A nanobody against high-potential iron-sulfur protein

The surface this nanobody covers is largely nonpolar: a short helical stretch of proline, alanines, valine and leucine, with loops alongside. It belongs to high-potential iron-sulfur protein, a small electron carrier from Chromatiaceae bacteria. All the structures here are computed, and every change in binding is a prediction, not a measurement.

Target: VPANAVTESDPAAVALKYHRDAASSERVAAARPGLPPEEQHCENCQFMNPDSAAADWKGCQLFPGKLINLSGWCASWTLRAG

Starting nanobody: EVQLVESGGGQVETGGSLRLSCQASGSIEDLLLVAWFRQRPGKEREFVATIITFNGGTTYGSSVKGRFTISRDNAKSTVYLQMNSLKPEDTAVYYCYAAYEKGNSWGQGTQVTVSS

In silico complex, binder last:
């Protein structure tokens, strides 16, 4: 786990309901549009920035200077246009 | 450093309404999100609601969804929490929180007391 990974107890992470493992998240109850909930991950989110060398840990517009896990999810998940 | 000042707390009967305000020292548009948290007696601080500043998207805690509404007025640098259908369980100190690129800030808290 990178030193600058988002901590799930961080108030910003709590506010966005971020989890490193989307299976632990509220994505089913949230039912955000664009994909079935079980397919929603940071990897296909509009806010993910693929500008880190780490394979599973990338930047996110909503967590400046920190990394989210590509298998994660948060309540602002938005299907990446493509 | 962004300063946050909450107001609007007070005492209200069950079923009543209150509106909390959180005034930021700078433009709301310079923040990434503004959120409300609360701390009930004997409990840890818990999430209530958040608004994402660049698109206005909102998220609510399950216990308040449908009763509380977060909103903003960019011209007044203020975020609001409209609390309707209040219950004794909503009695808490409500804290405003903001996250931004250079850090984060908490307000001092405002007491909400819902009597039965």
């Amino acid at each position: 786990v990178p030193a600058n990974a988002v901590t799930e107890s961080d108030p910003a992470a709590v506010a966005l309901k971020y989890h490193r493992d989307a299976a632990s998240s509220e994505r089913v109850a949230a039912a955000r549009p664009g994909l079935p909930p079980e397919e929603q991950h940071c990897e296909n989110c509009q806010f993910m920035n693929p500008d880190s060398a780490a394979a599973d840990w990338k930047g996110c517009q909503l967590f400046p200077g920190k990394l989210i896990n590509l298998s994660g999810w948060c309540a602002s998940w938005t299907l990446r246009a493509g | 450093e962004v300063q946050l000042v909450e107001s609007g707390g007070g005492q209200v009967e069950t079923g009543g309404s209150l509106r909390l305000s959180c005034q930021a020292s700078g433009s709301i548009e310079d923040l990434l999100l503004v959120a409300w948290f609360r701390q009930r007696p004997g409990k840890e601080r818990e999430f209530v609601a958040t608004i994402i500043t660049f698109n206005g998207g909102t998220t609510y805690g399950s216990s308040v969804k449908g009763r509380f509404t977060i909103s903003r007025d960019n011209a007044k640098s203020t975020v609001y929490l409209q609390m309707n259908s209040l219950k004794p369980e909503d009695t808490a100190v409500y804290y405003c929180y903001a996250a931004y690129e250079k850090g984060n800030s908490w307000g001092q808290g405002t007491q909400v007391t819902v009597s039965s």

Numbering runs sequentially along each chain, with no antibody scheme. At the start, the binder's framework residues F37, F47 and W106 lie over the target's P11, V14 and A15, while its CDR loops reach A12, A15, L16, K17, P64 and the target's own F47. Every swap is in the binder, and each candidate is built on and compared with the baseline, the best design so far.

The first candidate is L33M+Y97F. L33, in CDR1, rests on the target's L16, and Y97, in CDR3, on its P11 and A12. Predicted binding is weaker. M33 touches A12 as well as L16, and F97 keeps the tyrosine's partners. Methionine's flexibility or the missing hydroxyl could be the cost, but the pair cannot be separated.

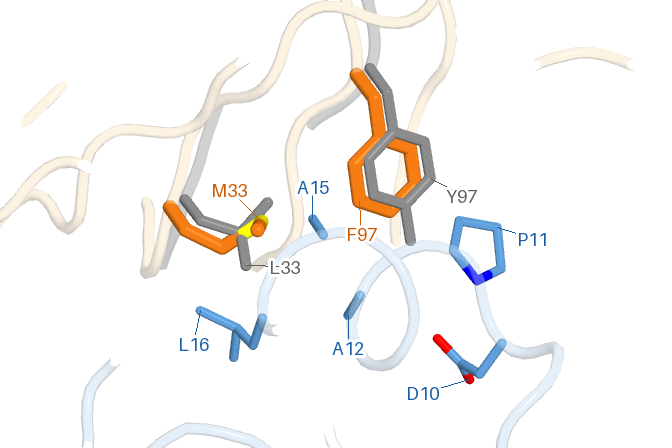
L33M+Y97F near the target's P11, A12, A15 and L16, with old side chains gray, new ones orange and target residues blue. Dashes in these pictures mark polar contacts in a single prediction; some don't hold up in repeat predictions, and the text doesn't count them.

L33V shortens that same CDR1 leucine on the target's L16. Predicted binding is much weaker, and the model finds no convincing placement for the nanobody. Valine is still hydrophobic, but it probably lacks the reach to fill this space.

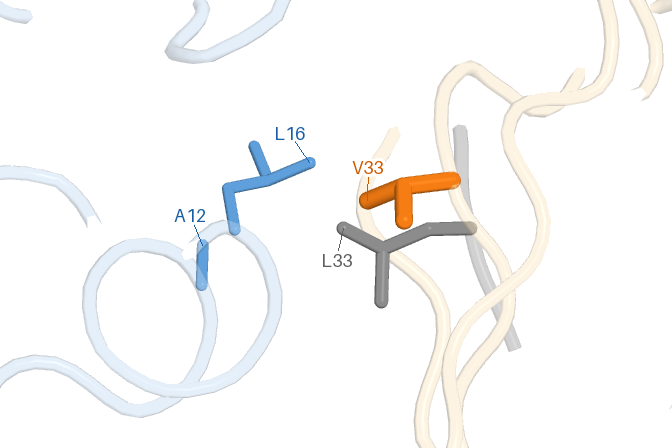
L33V beside the target's A12 and L16.

A35I enlarges a CDR1 alanine that only grazes the target's A15. This candidate is far less likely to bind, by the model, and has no reliable pose. There may simply be no room for a branched side chain so close to the helix.

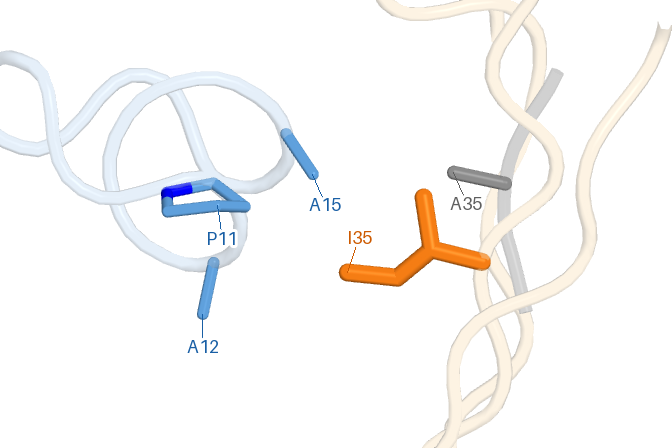
A35I with the target's P11, A12 and A15.

A99Y puts a ring in CDR3, where the alanine just brushes the target's A12. The swap is predicted to boost binding. Y99 packs against A12, F63 and P64, and the binder's Y97 gains a hydrogen bond to the A12 backbone. The ring seems to fill a nonpolar gap between helix and loop, and the baseline now includes it.

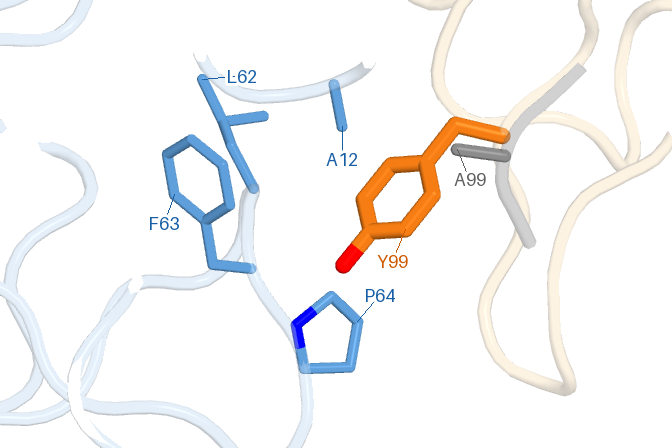
A99Y among the target's A12, L62, F63 and P64.

Next is Y97L, at the tyrosine that covers the target's P11 and A12 and now bonds to the A12 backbone. Predicted binding weakens. Leucine holds on to P11 but loses A12, hydrogen bond included. The site likely needs the ring's reach, and perhaps its hydroxyl too.

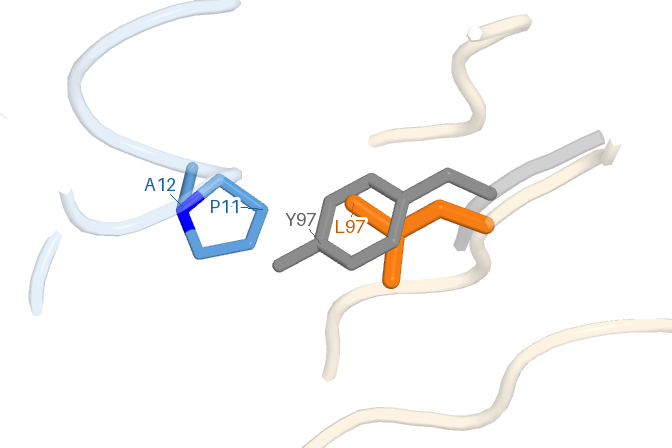
Y97L next to the target's P11 and A12.

L32Y+L33N changes neighbouring CDR1 leucines, L32 on the target's P64 and L33 now on both A15 and L16. The pair is predicted to diminish binding greatly, and no dependable complex emerges. Asparagine brings a polar amide to a greasy surface, while tyrosine may crowd the proline; either could be responsible.

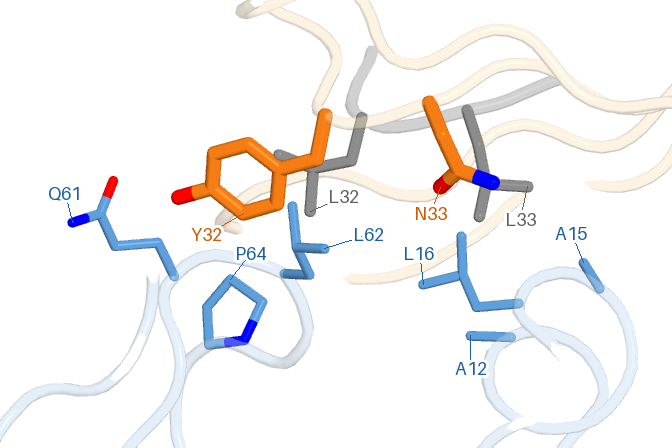
L32Y+L33N with the target's A12, A15, L16, L62 and P64.

Y97V+E101Y alters CDR3, replacing the tyrosine on the target's P11 and A12 and a glutamate that leans on its P64. Predicted binding is far weaker, and the nanobody docks differently. V97 makes no lasting contact. Y101 lies against the target's K17, A30 and A75, hydrogen bonds to E26 and, through its backbone, to R32. These contacts belong to another pose, so they say little about tyrosine at the original site.

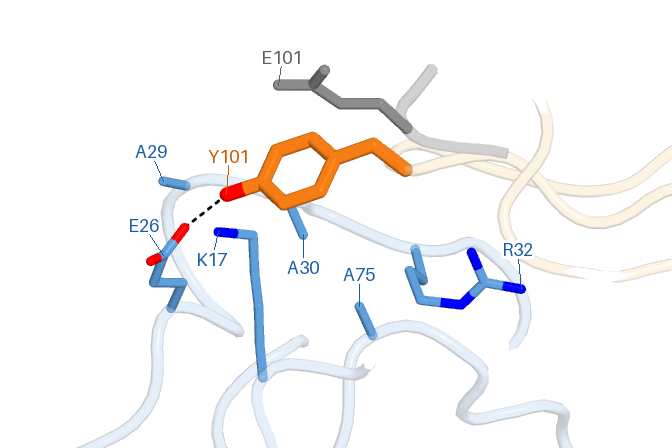
E101Y near the target's K17, E26, A30, R32 and A75, with the old binder laid onto the new pose.

Y97V alone removes the same ring from the target's P11 and A12, leaving E101 in place. By the model, the nanobody is much less likely to bind, and its position becomes uncertain. This swap would therefore be enough to account for the previous result. Set beside leucine, it suggests that the shorter the replacement at 97, the greater the loss.

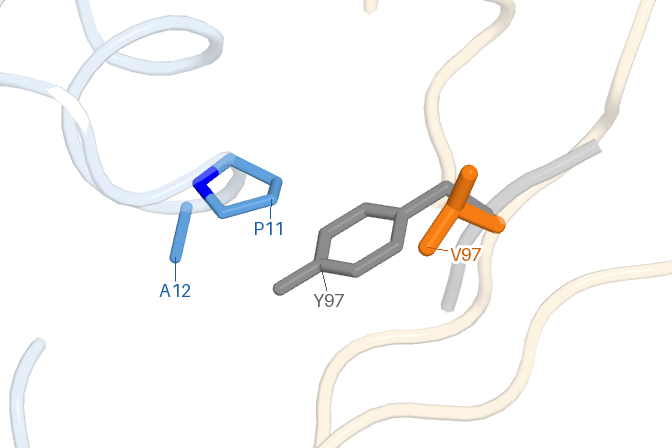
Y97V at the target's P11 and A12, with the variant laid onto the earlier design's pose.

F54Y adds a hydroxyl to the CDR2 ring that sits on the target's F47. Predicted binding is essentially unchanged, and the baseline keeps phenylalanine. Y54 makes the same contact, so the ring presumably does the work while the hydroxyl finds no partner.

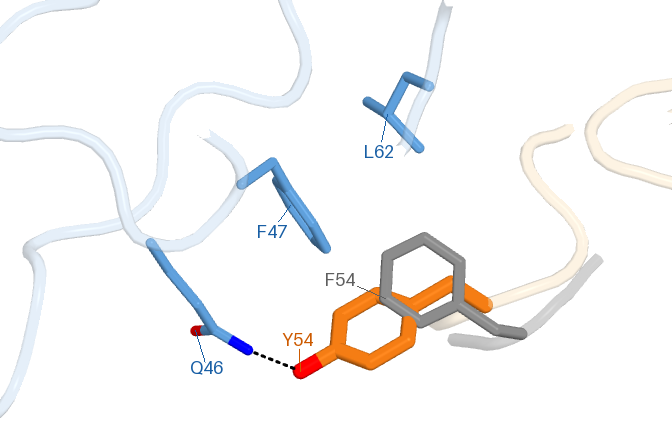
F54Y beside the target's Q46, F47 and L62.

T50I replaces a CDR2 threonine that, in this baseline, touches the target's A15 and hydrogen bonds to its backbone. It is predicted to diminish binding. I50 packs on A15 and L16 but cannot make that bond. The binder's F37 picks up A15, while its L33, F47 and I52 lose A15, V14 and L16 respectively. The larger side chain appears to give up a polar anchor and unsettle its neighbours.

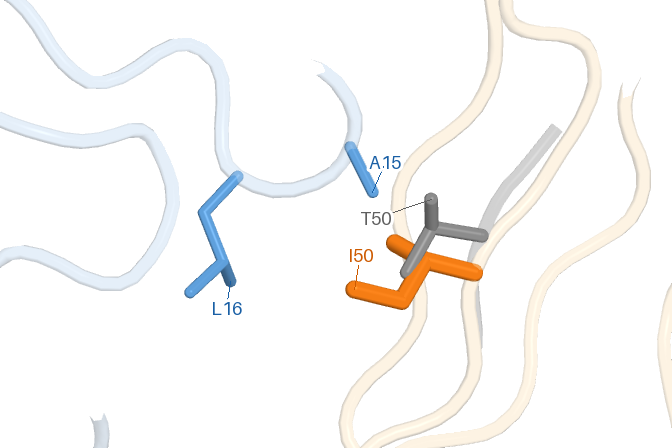
T50I against the target's A15 and L16.

F54Y+Y99V changes the ring on the target's F47 along with the ring on its A12, F63 and P64. Predicted binding is much weaker, with no trustworthy pose. Since F54Y was neutral alone, Y99V is the likely cause: valine, like the original alanine, is probably too short to span helix and loop.

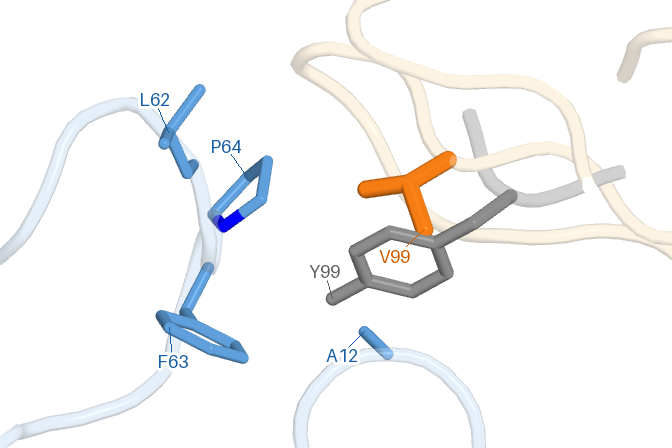
Y99V with the target's A12, L62, F63 and P64.

L32I rearranges the branching of the CDR1 leucine on the target's P64. Predicted binding is stronger, and I32 joins the baseline. It still touches just P64, so the contacts do not explain the gain. A stiffer side chain might steady the loop, but that is a guess.

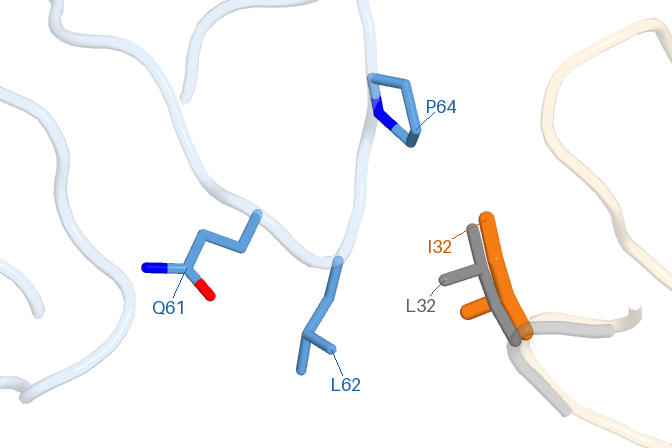
L32I near the target's Q61, L62 and P64.

L33F+G57D pairs a swap at the leucine on the target's A15 and L16 with one at a CDR2 glycine that has no regular contact. This candidate is more likely to bind, by the model, and both swaps are carried forward. F33 covers A12, A15 and L16, and D57 forms a salt bridge with the target's R32. The binder's F37 gains A15, while T50 stops packing on A15 and I52 leaves L16. Broader cover of the helix and the new charge pair are both plausible benefits, and their shares are unknown.

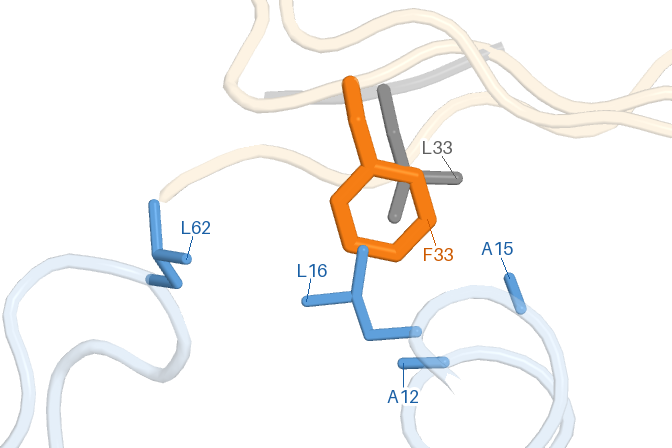
L33F over the target's A12, A15, L16 and L62.

F33R exchanges the ring on the target's A12, A15 and L16 for a long, charged side chain. The swap is predicted to diminish binding sharply, and the model cannot place the nanobody with any certainty. Arginine has the length, but burying its charge against alanines and leucine is probably too costly.

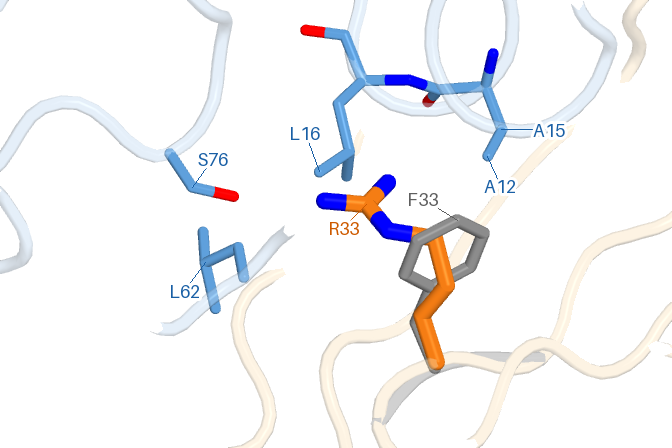
F33R near the target's A12, A15, L16 and L62, with the variant laid onto the earlier design's pose.

F33I puts a branched aliphatic residue in place of that same ring on the target's helix. Predicted binding is weaker. I33 keeps A12 and L16 but loses A15. The binder's I52 now meets L16 and L62, and its T59 lets go of K17. With D57 present in both designs, the comparison suggests that the broad ring is useful in its own right.

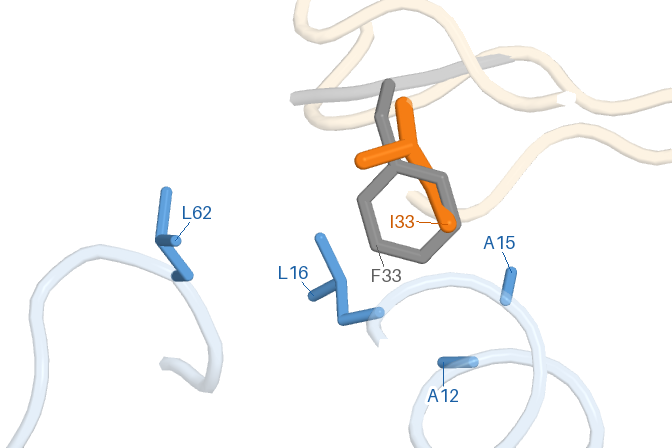
F33I with the target's A12, A15, L16 and L62.

F33V+E101F replaces the phenylalanine on the target's A12, A15 and L16 and the glutamate on its P64. The model makes this candidate far less likely to bind. V33 reaches only L16, and F101 stays on P64. Packing on A15 passes from the binder's F37 to its T50. Valine at 33 was already damaging alone, so it is the main suspect, though F101 is not tested separately.

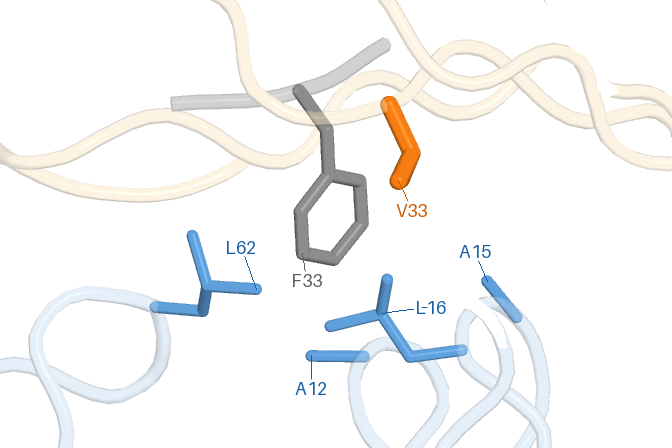
F33V beside the target's A12, A15, L16 and L62.

E101N shortens and neutralizes the CDR3 glutamate on the target's P64. Predicted binding stays about level, so E101 remains. Asparagine touches the same proline, which suggests that this contact does not depend on charge.

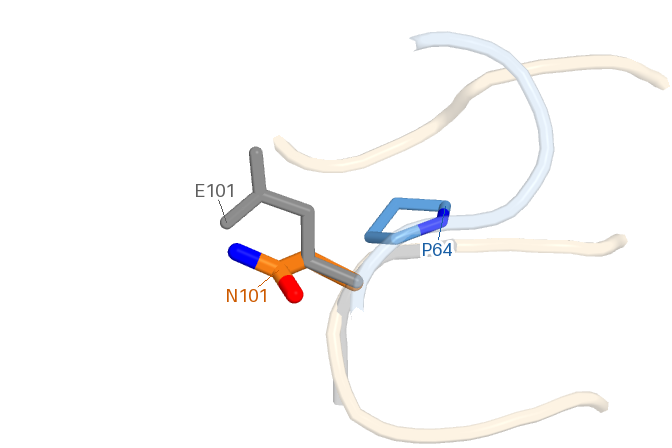
E101N next to the target's P64.

I32W+D57T swaps the isoleucine, which in this baseline touches the target's L62 as well as P64, and the aspartate paired with its R32. Predicted binding is far weaker, and no credible pose remains. Tryptophan may be too bulky against the loop, and threonine cannot form a salt bridge, but the blame cannot be divided.

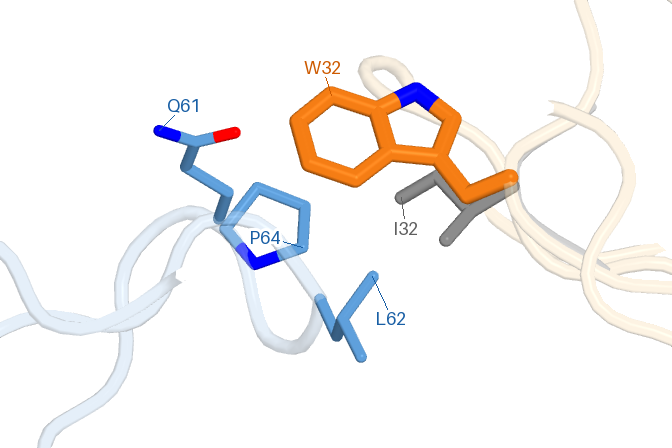
I32W with the target's Q61, L62 and P64.

The best design overall carries L32I+L33F+G57D+A99Y. Its predicted binding is much stronger than that of the starting nanobody, and the model is confident of the interface.

Final nanobody: EVQLVESGGGQVETGGSLRLSCQASGSIEDLIFVAWFRQRPGKEREFVATIITFNGDTTYGSSVKGRFTISRDNAKSTVYLQMNSLKPEDTAVYYCYAYYEKGNSWGQGTQVTVSS

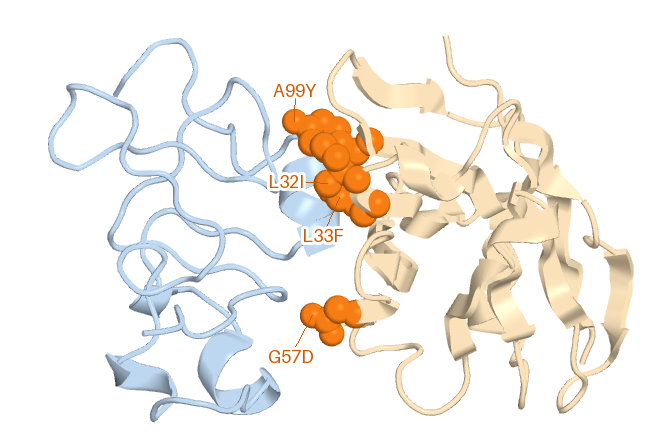
The whole final complex, with the target pale blue, the binder pale orange and side chains that differ from the start as orange spheres.

The predictions favor a binder that covers the target's helix from P11 to L16 with aromatic rings. Phenylalanine at binder position 33 spans A12, A15 and L16, tyrosine at 97 covers P11 and A12, and tyrosine at 99 links A12 to F63. The framework's F37, F47 and W106 complete this cover, though they are never varied. Polar groups fit where the target offers a partner: Y97 and T50 bond to the backbone at A12 and A15, and D57 pairs with R32, a salt bridge whose separate worth is untested.

Around that core, the model prefers isoleucine at binder position 32, against the target's L62 and P64, and the small alanine at 35. It accepts phenylalanine or tyrosine at 54, and glutamate or asparagine at 101. The things to avoid are smaller aliphatic residues at 33 or 97 and probably 99, a positive charge at 33, added bulk at 35, and trading the hydroxyl at 50 for more hydrocarbon. Large rings at 32 are doubtful too, although they appear only alongside other swaps.